The target is a stress-response A/B barrel domain-containing protein from Hymenochaetales.

Target sequence: MNIVLVKFTEGATSAQKEDWKRRISFLPSAIPEIKSLVCGKKIAHARDQGWDDGVILTFDNIYDMHTYSDATAHKEYQQATAEQTADKLIFDIEA

Starting antibody Fv, numbered sequentially along each chain: VH: QVQLQQPGAEVVKPGASVRLSCKASGYTFTKYFMNWVKQRPGQGLEWIGNILLIKDLINHNEKFKSKATLTADTSSSTAYMQLSSLTSDDSAVYYCARARIFLQDFDYWGQGTTLTVSS VL: DVQMTQSPASLSVSVGETVTITCRASENVGVLLAWYQQKQGKSPQLLVYARSNLAAGVPSRFSGSGSGTQYSLKINSLQSEDFGSYYCQHQLGYPHTFGSGTKLEIK

Folding the sequences together gives this model.
């Protein structure tokens, strides 16, 4: 399971935030190693630690996750969204 | 190699409809956006809309939503745009253009179809 | 909708000169900006994607740049094959709006 939390760039517009979410939704279509992707509506919490939004990806195994990380399509996604986010937290667990 | 094949010209009467085609080859048709672009003589480029088959997505420029209907046939790797209720304002060159799924830049273009709406 | 204001509308220049074409977006589009070249009677062709990356086969005399809402295409040491029309386009949401174009002509 791969968990990614993001902080949007200071002054990010609603269009940039919507675009980040829209492009992330294309990942499973471009990278078949992704078993599932969940990117929903963030629910505010007192312990958010300033994180603005997030996505959860699952993979069948760690090899598929590494294939995803190295995929050309993943690099293009990162390039397309690079200036929409100021910070990321990546948290991986094997279940 | 990537190719997008369009008929060179179409001549139609006002009030009619026309279906323009764009046959793709050299790549996985369903994994890229197909875009349509209008250019009137001596004018700039206008984005009409696109289709992405792997996500069942169709997007329109609101200006063209009632004018243009976008479809595609996966078995023939062909995208279609139907233009309805034609007027002289619809006389233009119409391009199809492929776009990468994340960057959405138009990396390959068809040669364009010149549509003439003439009485 | 994001509006694109492209300038100048036309330029008359000589081979060997350096030119800069600009686009201003009504909001920050980040890297989601491309440049296209259209030679007379031909389809547009991709020059620059993701603001600053040259498309395959594009000579290094072309460069794209931008920050905030201001974006530029620079052509160093203009060649005879560079005359034609140039368009910017953003990809931040829909519609994928083009700039109005810049016609580059021989002086």
């Amino acid at each position: 399971m791969n968990i990614v939390l993001v902080k949007f760039t200071e002054g990010a517009t609603s269009a940039q935030k919507e675009d980040w979410k829209r492009r992330i939704s294309f990942l499973p279509s471009a990278i078949p190693e992704i078993k599932s992707l969940v990117c929903g509506k963030k629910i505010a919490h007192a312990r958010d630690q300033g994180w603005d939004d997030g996505v959860i990806l699952t993979f069948d195994n760690i090899y598929d996750m590494h294939t995803y990380s190295d995929a050309t399509a993943h690099k293009e996604y990162q390039q397309a969204t690079a200036e929409q986010t100021a910070d990321k937290l990546i948290f991986d667990i094997e279940a | 190699q990537v190719q997008l094949q369009q008929p060179g010209a179409e001549v139609v009467k006002p009030g009619a409809s026309v279906r323009l085609s764009c046959k793709a080859s050299g790549y996985t048709f369903t994994k890229y956006f197909m875009n349509w672009v209008k250019q009137r003589p001596g004018q700039g480029l206008e984005w009409i809309g696109n289709i992405l088959l792997i996500k069942d997505l169709i997007n329109h420029n609101e200006k063209f939503k009632s004018k243009a209907t976008l479809t595609a046939d996966t078995s023939s790797s062909t995208a279609y745009m139907q233009l309805s209720s034609l007027t002289s304002d619809d006389s233009a060159v119409y391009y199809c253009a492929r776009a990468r799924i994340f960057l959405q830049d138009f990396d390959y273009w068809g040669q364009g179809t010149t549509l003439t709406v003439s009485s | 909708d994001v509006q694109m204001t492209q300038s100048p509308a036309s330029l008359s220049v000589s081979v060997g000169e350096t030119v800069t074409i600009t686009c201003r977006a009504s909001e920050n589009v980040g890297v989601l900006l491309a440049w296209y070249q259209q030679k007379q009677g031909k389809s547009p062709q991709l020059l620059v994607y993701a603001r600053s990356n040259l498309a395959a086969g594009v000579p290094s005399r072309f460069s794209g740049s931008g920050s905030g809402t201001q974006y530029s295409l620079k052509i160093n040491s203009l060649q005879s094959e560079d005359f034609g029309s140039y368009y910017c386009q953003h990809q931040l949401g829909y519609p994928h709006t083009f700039g109005s174009g810049t016609k580059l002509e021989i002086k």

All structures and binding effects here are a model's predictions, and none has been measured.

The light-chain Gly30→Asp + Arg51→Val candidate is predicted to bind worse than the parent sequence. Asp30 adds a hydrogen bond to target Gln16 but brings negative charge beside target Glu83, just as Val51 gives up the salt bridge to that glutamate. Heavy-chain Arg100 also loses its salt bridge to target Glu76. Poorer charge pairing is a plausible cause.

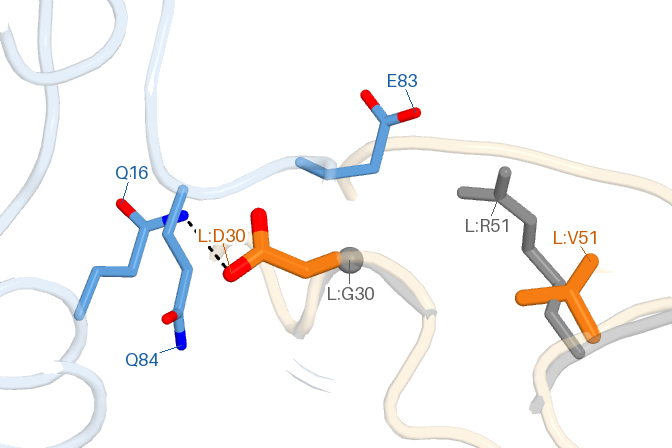
Light-chain Gly30→Asp + Arg51→Val near target Gln16, Glu83 and Gln84, with old side chains gray, new ones orange and target residues blue. In every panel, a dashed line is a polar contact in that particular model; a bond that most other predictions lack is treated as absent in the text.

Given heavy-chain Phe102→Gln + Leu103→Tyr, the binder is expected to bind less well. Gln102 still reaches target Arg23, Glu76 and Tyr77 but loses Phe26, Leu27, Ala30 and Ala73, while Tyr103 trades target Ala80 for a hydrogen bond to Gln79. Polar contacts seem a poor substitute for covering this hydrophobic patch.

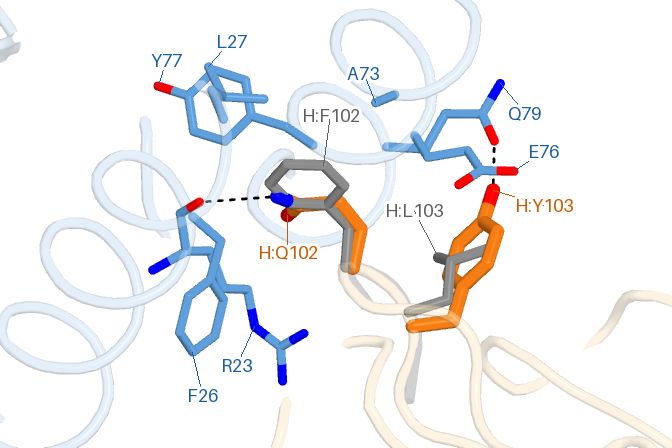
Heavy-chain Phe102→Gln + Leu103→Tyr with target Arg23, Phe26, Leu27, Glu76, Tyr77 and Gln79.

Judged against the parent sequence, light-chain Gly30→Tyr improves predicted binding. Glycine only grazes target Gln16 and Glu83, whereas tyrosine lies against both, reaches Thr9 and Gln84, and hydrogen-bonds to Gln16. A large, uncharged ring probably fills space left empty in this CDR-L1 position. The change is kept.

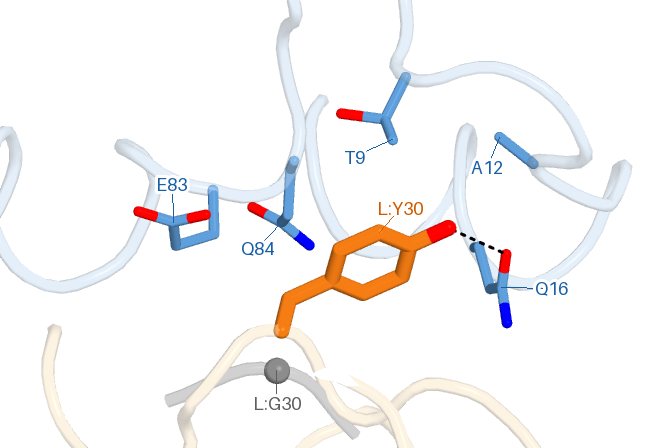
Light-chain Gly30→Tyr with target Thr9, Gln16, Glu83 and Gln84.

Predicted affinity for light-chain Glu27→Leu + Asn53→Lys is improved. Leu27 replaces a hydrogen bond to target Gln16 with packing against Thr13 and Gln16, while position 53 only brushes target Gln79 either way. The contacts point toward the leucine, but neither change is tested alone. Both enter the parent sequence.

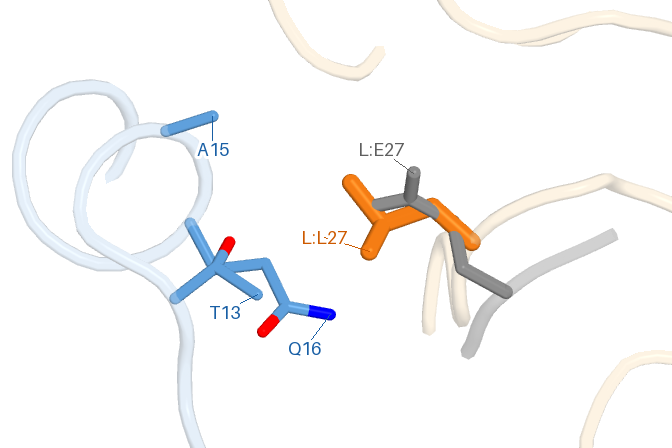
Light-chain Glu27→Leu with target Thr13, Ala15 and Gln16.

The heavy-chain Lys31→Arg + Arg100→Lys candidate looks, in the model, about as good a binder as the parent sequence. Arg31 gains a hydrogen bond to the backbone of target Ser29, and Lys100 forms a salt bridge with target Glu76, which the arginine now merely touches. These exposed polar links may gain little over contact with water, and neither change is kept.

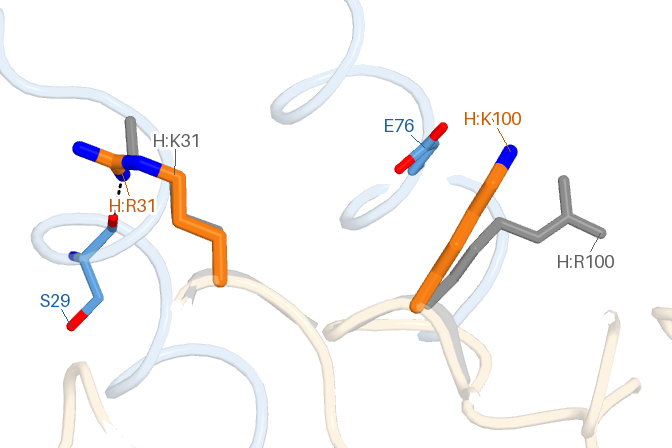
Heavy-chain Lys31→Arg + Arg100→Lys with target Ser29 and Glu76.

With heavy-chain Phe33→Met + Ile54→Leu, the binder is expected to bind much as before. Methionine takes over the ring's contact with target Phe26, and Leu54 has less hold on target Ser29. Heavy-chain Lys55 and Leu57 lose contact with target Phe26, so this edge appears to tolerate looser packing. The parent sequence stands.

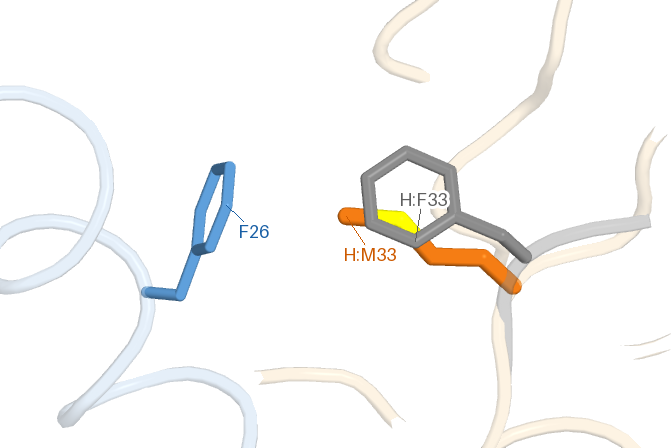
Heavy-chain Phe33→Met beside target Phe26.

Against the parent sequence, light-chain Leu32→Ile + Arg51→Ser sharply diminishes predicted binding. Ile32 keeps target Ala80 but loses Arg23, and Ser51 cannot replace the salt bridge to target Glu83. Both candidates lacking Arg51 fare worse, which suggests that its charge matters, although each carries a second change.

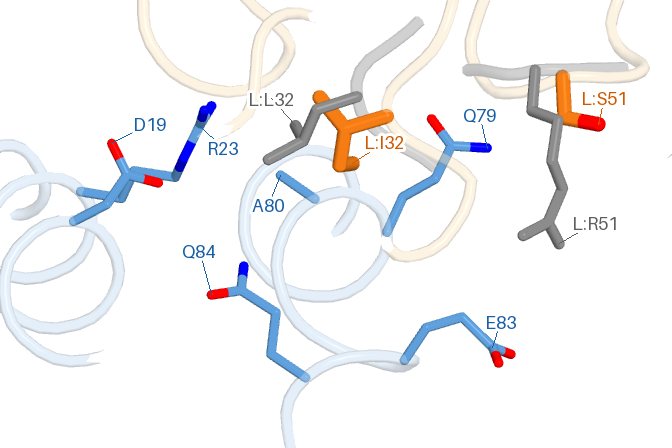
Light-chain Leu32→Ile + Arg51→Ser with target Arg23, Ala80 and Glu83.

Computed affinity for heavy-chain Leu52→Ile + Ile54→Leu is essentially unaltered. Position 52 still meets target Phe26 and position 54 still meets target Ser29. Swapping these isomers in CDR-H2 preserves size and hydrophobicity, which may be enough here. The candidate is set aside.

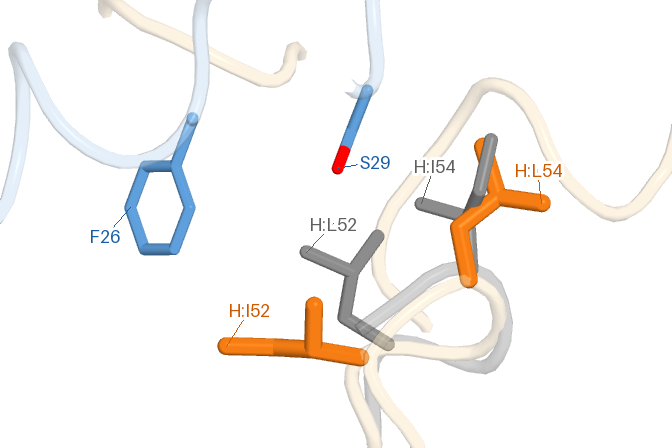
Heavy-chain Leu52→Ile + Ile54→Leu with target Phe26 and Ser29.

The light-chain Lys53→Asn + Gln91→Leu candidate appears neither better nor worse in the predictions. Position 53 remains at the fringe of target Gln79. Position 91 hydrogen-bonds to target Arg23 through its own backbone, so the bond survives a new side chain. The parent sequence is retained.

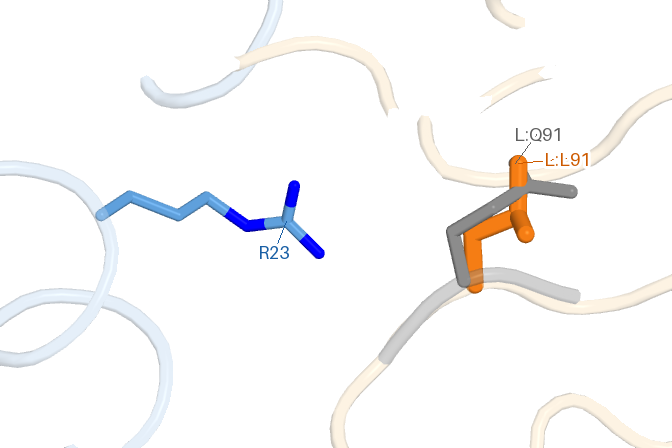
Light-chain Gln91→Leu beside target Arg23.

If the binder receives heavy-chain Leu52→Phe + Arg100→Lys, predicted binding stays about level. Phe52 contacts target Ser29 instead of Phe26, and Lys100 rests against target Glu76 as arginine does, this time without a salt bridge. The ring seems to relocate a contact without adding one, and neither change is adopted.

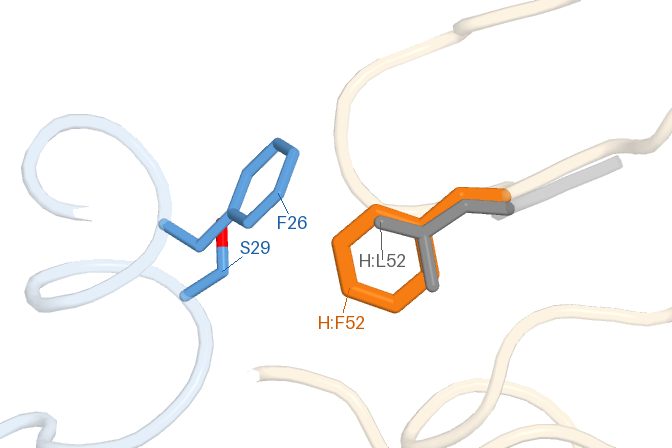
Heavy-chain Leu52→Phe with target Phe26 and Ser29.

Compared with the parent sequence, heavy-chain Ile101→Glu + light-chain Tyr30→Asn greatly reduces predicted binding. The model cannot place this candidate reliably, so its new contacts are unknown. The pair puts a charge where isoleucine meets target Phe26 and removes the ring spanning target Gln16, Glu83 and Gln84. Either could be responsible.

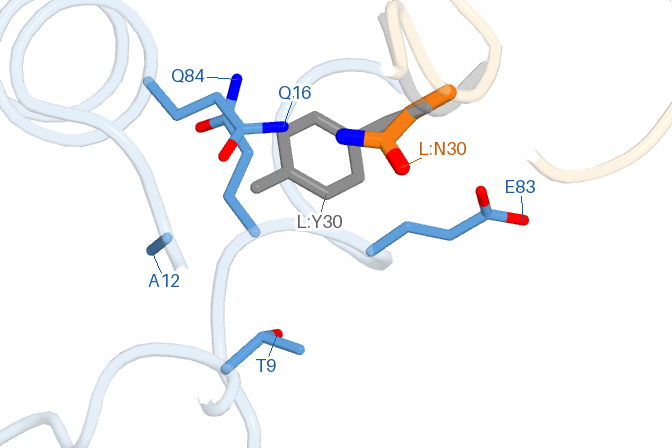
Light-chain Tyr30→Asn with target Thr9, Gln16, Glu83 and Gln84.

Modelled affinity for heavy-chain Leu103→Phe + Gln104→Glu is higher. Phe103 covers target Glu76, Gln79 and Ala80 as leucine does, though a backbone hydrogen bond to Glu76 goes. Where glutamine makes only glancing contact, Glu104 forms salt bridges with target Arg22 and Arg23. These plausibly outweigh repulsion from nearby target Asp19, but the ring may contribute too. Both CDR-H3 changes are carried forward.

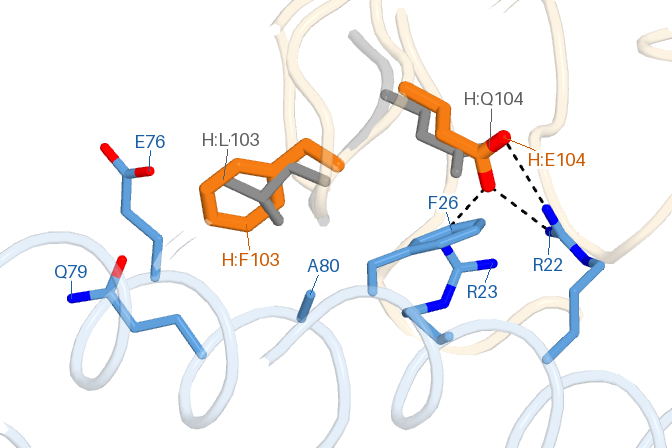
Heavy-chain Leu103→Phe + Gln104→Glu with target Arg22, Arg23, Glu76, Gln79 and Ala80.

The light-chain Leu92→Phe candidate is modelled as a far worse binder than the parent sequence. Leucine fits against target Gln16 and Asp19, while phenylalanine retains only Gln16. One lost contact hardly explains so large a drop, though the rigid ring may fit this CDR-L3 site poorly.

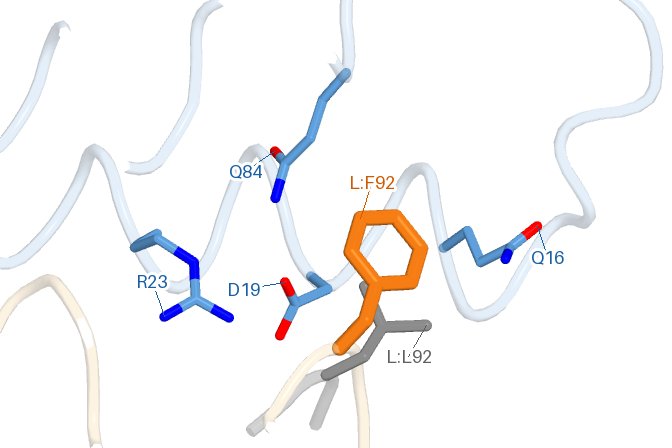
Light-chain Leu92→Phe with target Gln16, Asp19, Arg23 and Gln84.

Given heavy-chain Ile54→Val + light-chain Val31→Thr, the binder is predicted to perform about the same. The shorter Val54 still reaches target Ser29. Thr31 keeps target Glu83 but loses Ala80, and light-chain Leu92 slips off target Gln16. These losses seem tolerable, but the parent sequence stays.

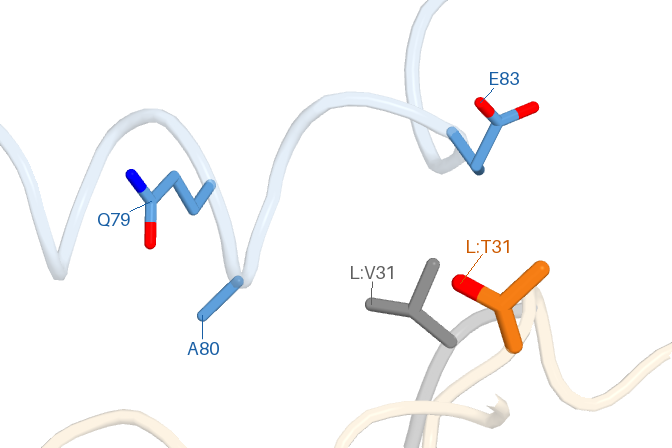
Light-chain Val31→Thr with target Gln79, Ala80 and Glu83.

Judged against the parent sequence, light-chain Val31→Thr alone brings no clear change in predicted binding. Threonine has valine's shape with a hydroxyl in place of a methyl, and again keeps target Glu83 while losing Ala80. That contact apparently contributes little, and valine remains.

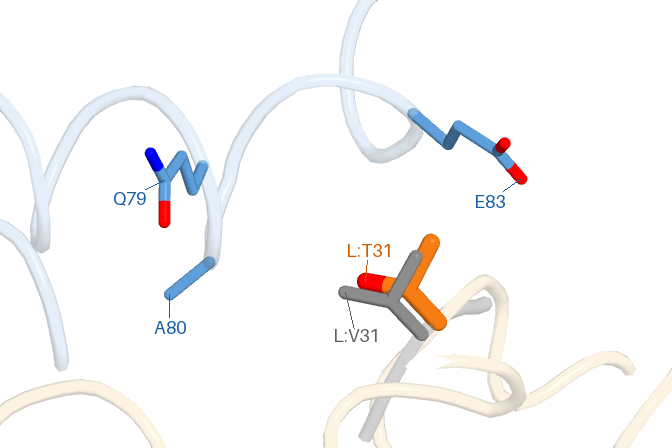
Light-chain Val31→Thr near target Gln79, Ala80 and Glu83.

Expected affinity for heavy-chain Leu57→Glu + light-chain Val31→Thr is about unchanged. Thr31 behaves as before, and position 57 only skims target Phe26 with either side chain, so the new charge can probably stay in water. Heavy-chain Lys55 gains a hydrogen bond to target Ser25 without evident benefit. Neither change is kept.

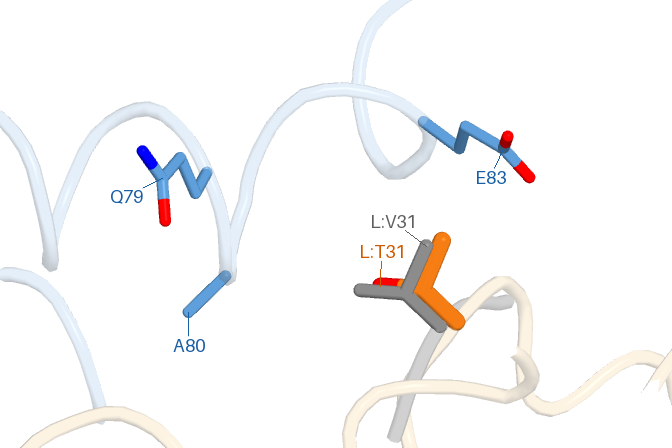
Light-chain Val31→Thr beside target Gln79, Ala80 and Glu83.

The heavy-chain Leu52→Ile + Ile54→Val candidate looks comparable to the parent sequence in predicted binding. Ile52 restores a contact with target Phe26 that leucine no longer holds, and Val54 maintains the one with target Ser29. CDR-H2 again seems indifferent to modest hydrophobic swaps, and the parent sequence is unchanged.

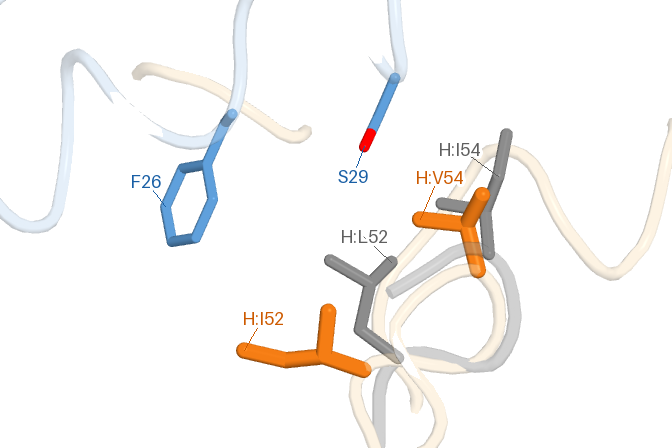
Heavy-chain Leu52→Ile + Ile54→Val with target Phe26 and Ser29.

The best design overall carries light-chain Glu27→Leu + Gly30→Tyr + Asn53→Lys and heavy-chain Leu103→Phe + Gln104→Glu. It is predicted to bind far better than the starting antibody, with a confidently modelled interface.

Final sequence: VH: QVQLQQPGAEVVKPGASVRLSCKASGYTFTKYFMNWVKQRPGQGLEWIGNILLIKDLINHNEKFKSKATLTADTSSSTAYMQLSSLTSDDSAVYYCARARIFFEDFDYWGQGTTLTVSS VL: DVQMTQSPASLSVSVGETVTITCRASLNVYVLLAWYQQKQGKSPQLLVYARSKLAAGVPSRFSGSGSGTQYSLKINSLQSEDFGSYYCQHQLGYPHTFGSGTKLEIK

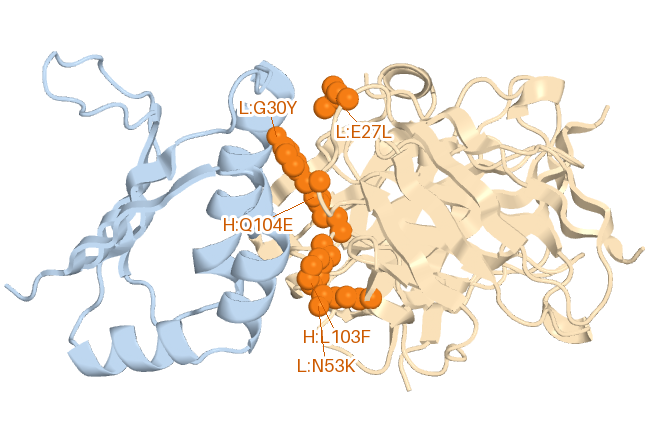
The whole final complex, with the target pale blue, the binder pale orange and side chains that differ from the start as orange spheres.

The predictions favor a hydrophobic CDR-H3 against the target's helices: heavy-chain Ile101 on target Phe26, Phe102 across the patch formed by target Phe26, Leu27, Ala30, Ala73 and Tyr77, and Phe103 over target Glu76, Gln79 and Ala80. They also favor complementary charges, with heavy-chain Glu104 facing target Arg22 and Arg23 and light-chain Arg51 facing target Glu83. These preferences are inferred from paired changes.

The clearest single-change evidence favors tyrosine at light-chain 30, spanning target Gln16, Glu83 and Gln84, and leucine over phenylalanine at light-chain 92. Leucines at light-chain 27 and 32 also belong to the favored design. Heavy-chain 31, 33, 52, 54, 57 and 100 and light-chain 31, 53 and 91 appear to tolerate the substitutions tried, with no clear gain. Beyond a ring at light-chain 92, the predictions argue against candidates that put polar residues at heavy-chain 101 or 102, small polar ones at light-chain 30, or a neutral one in place of light-chain Arg51.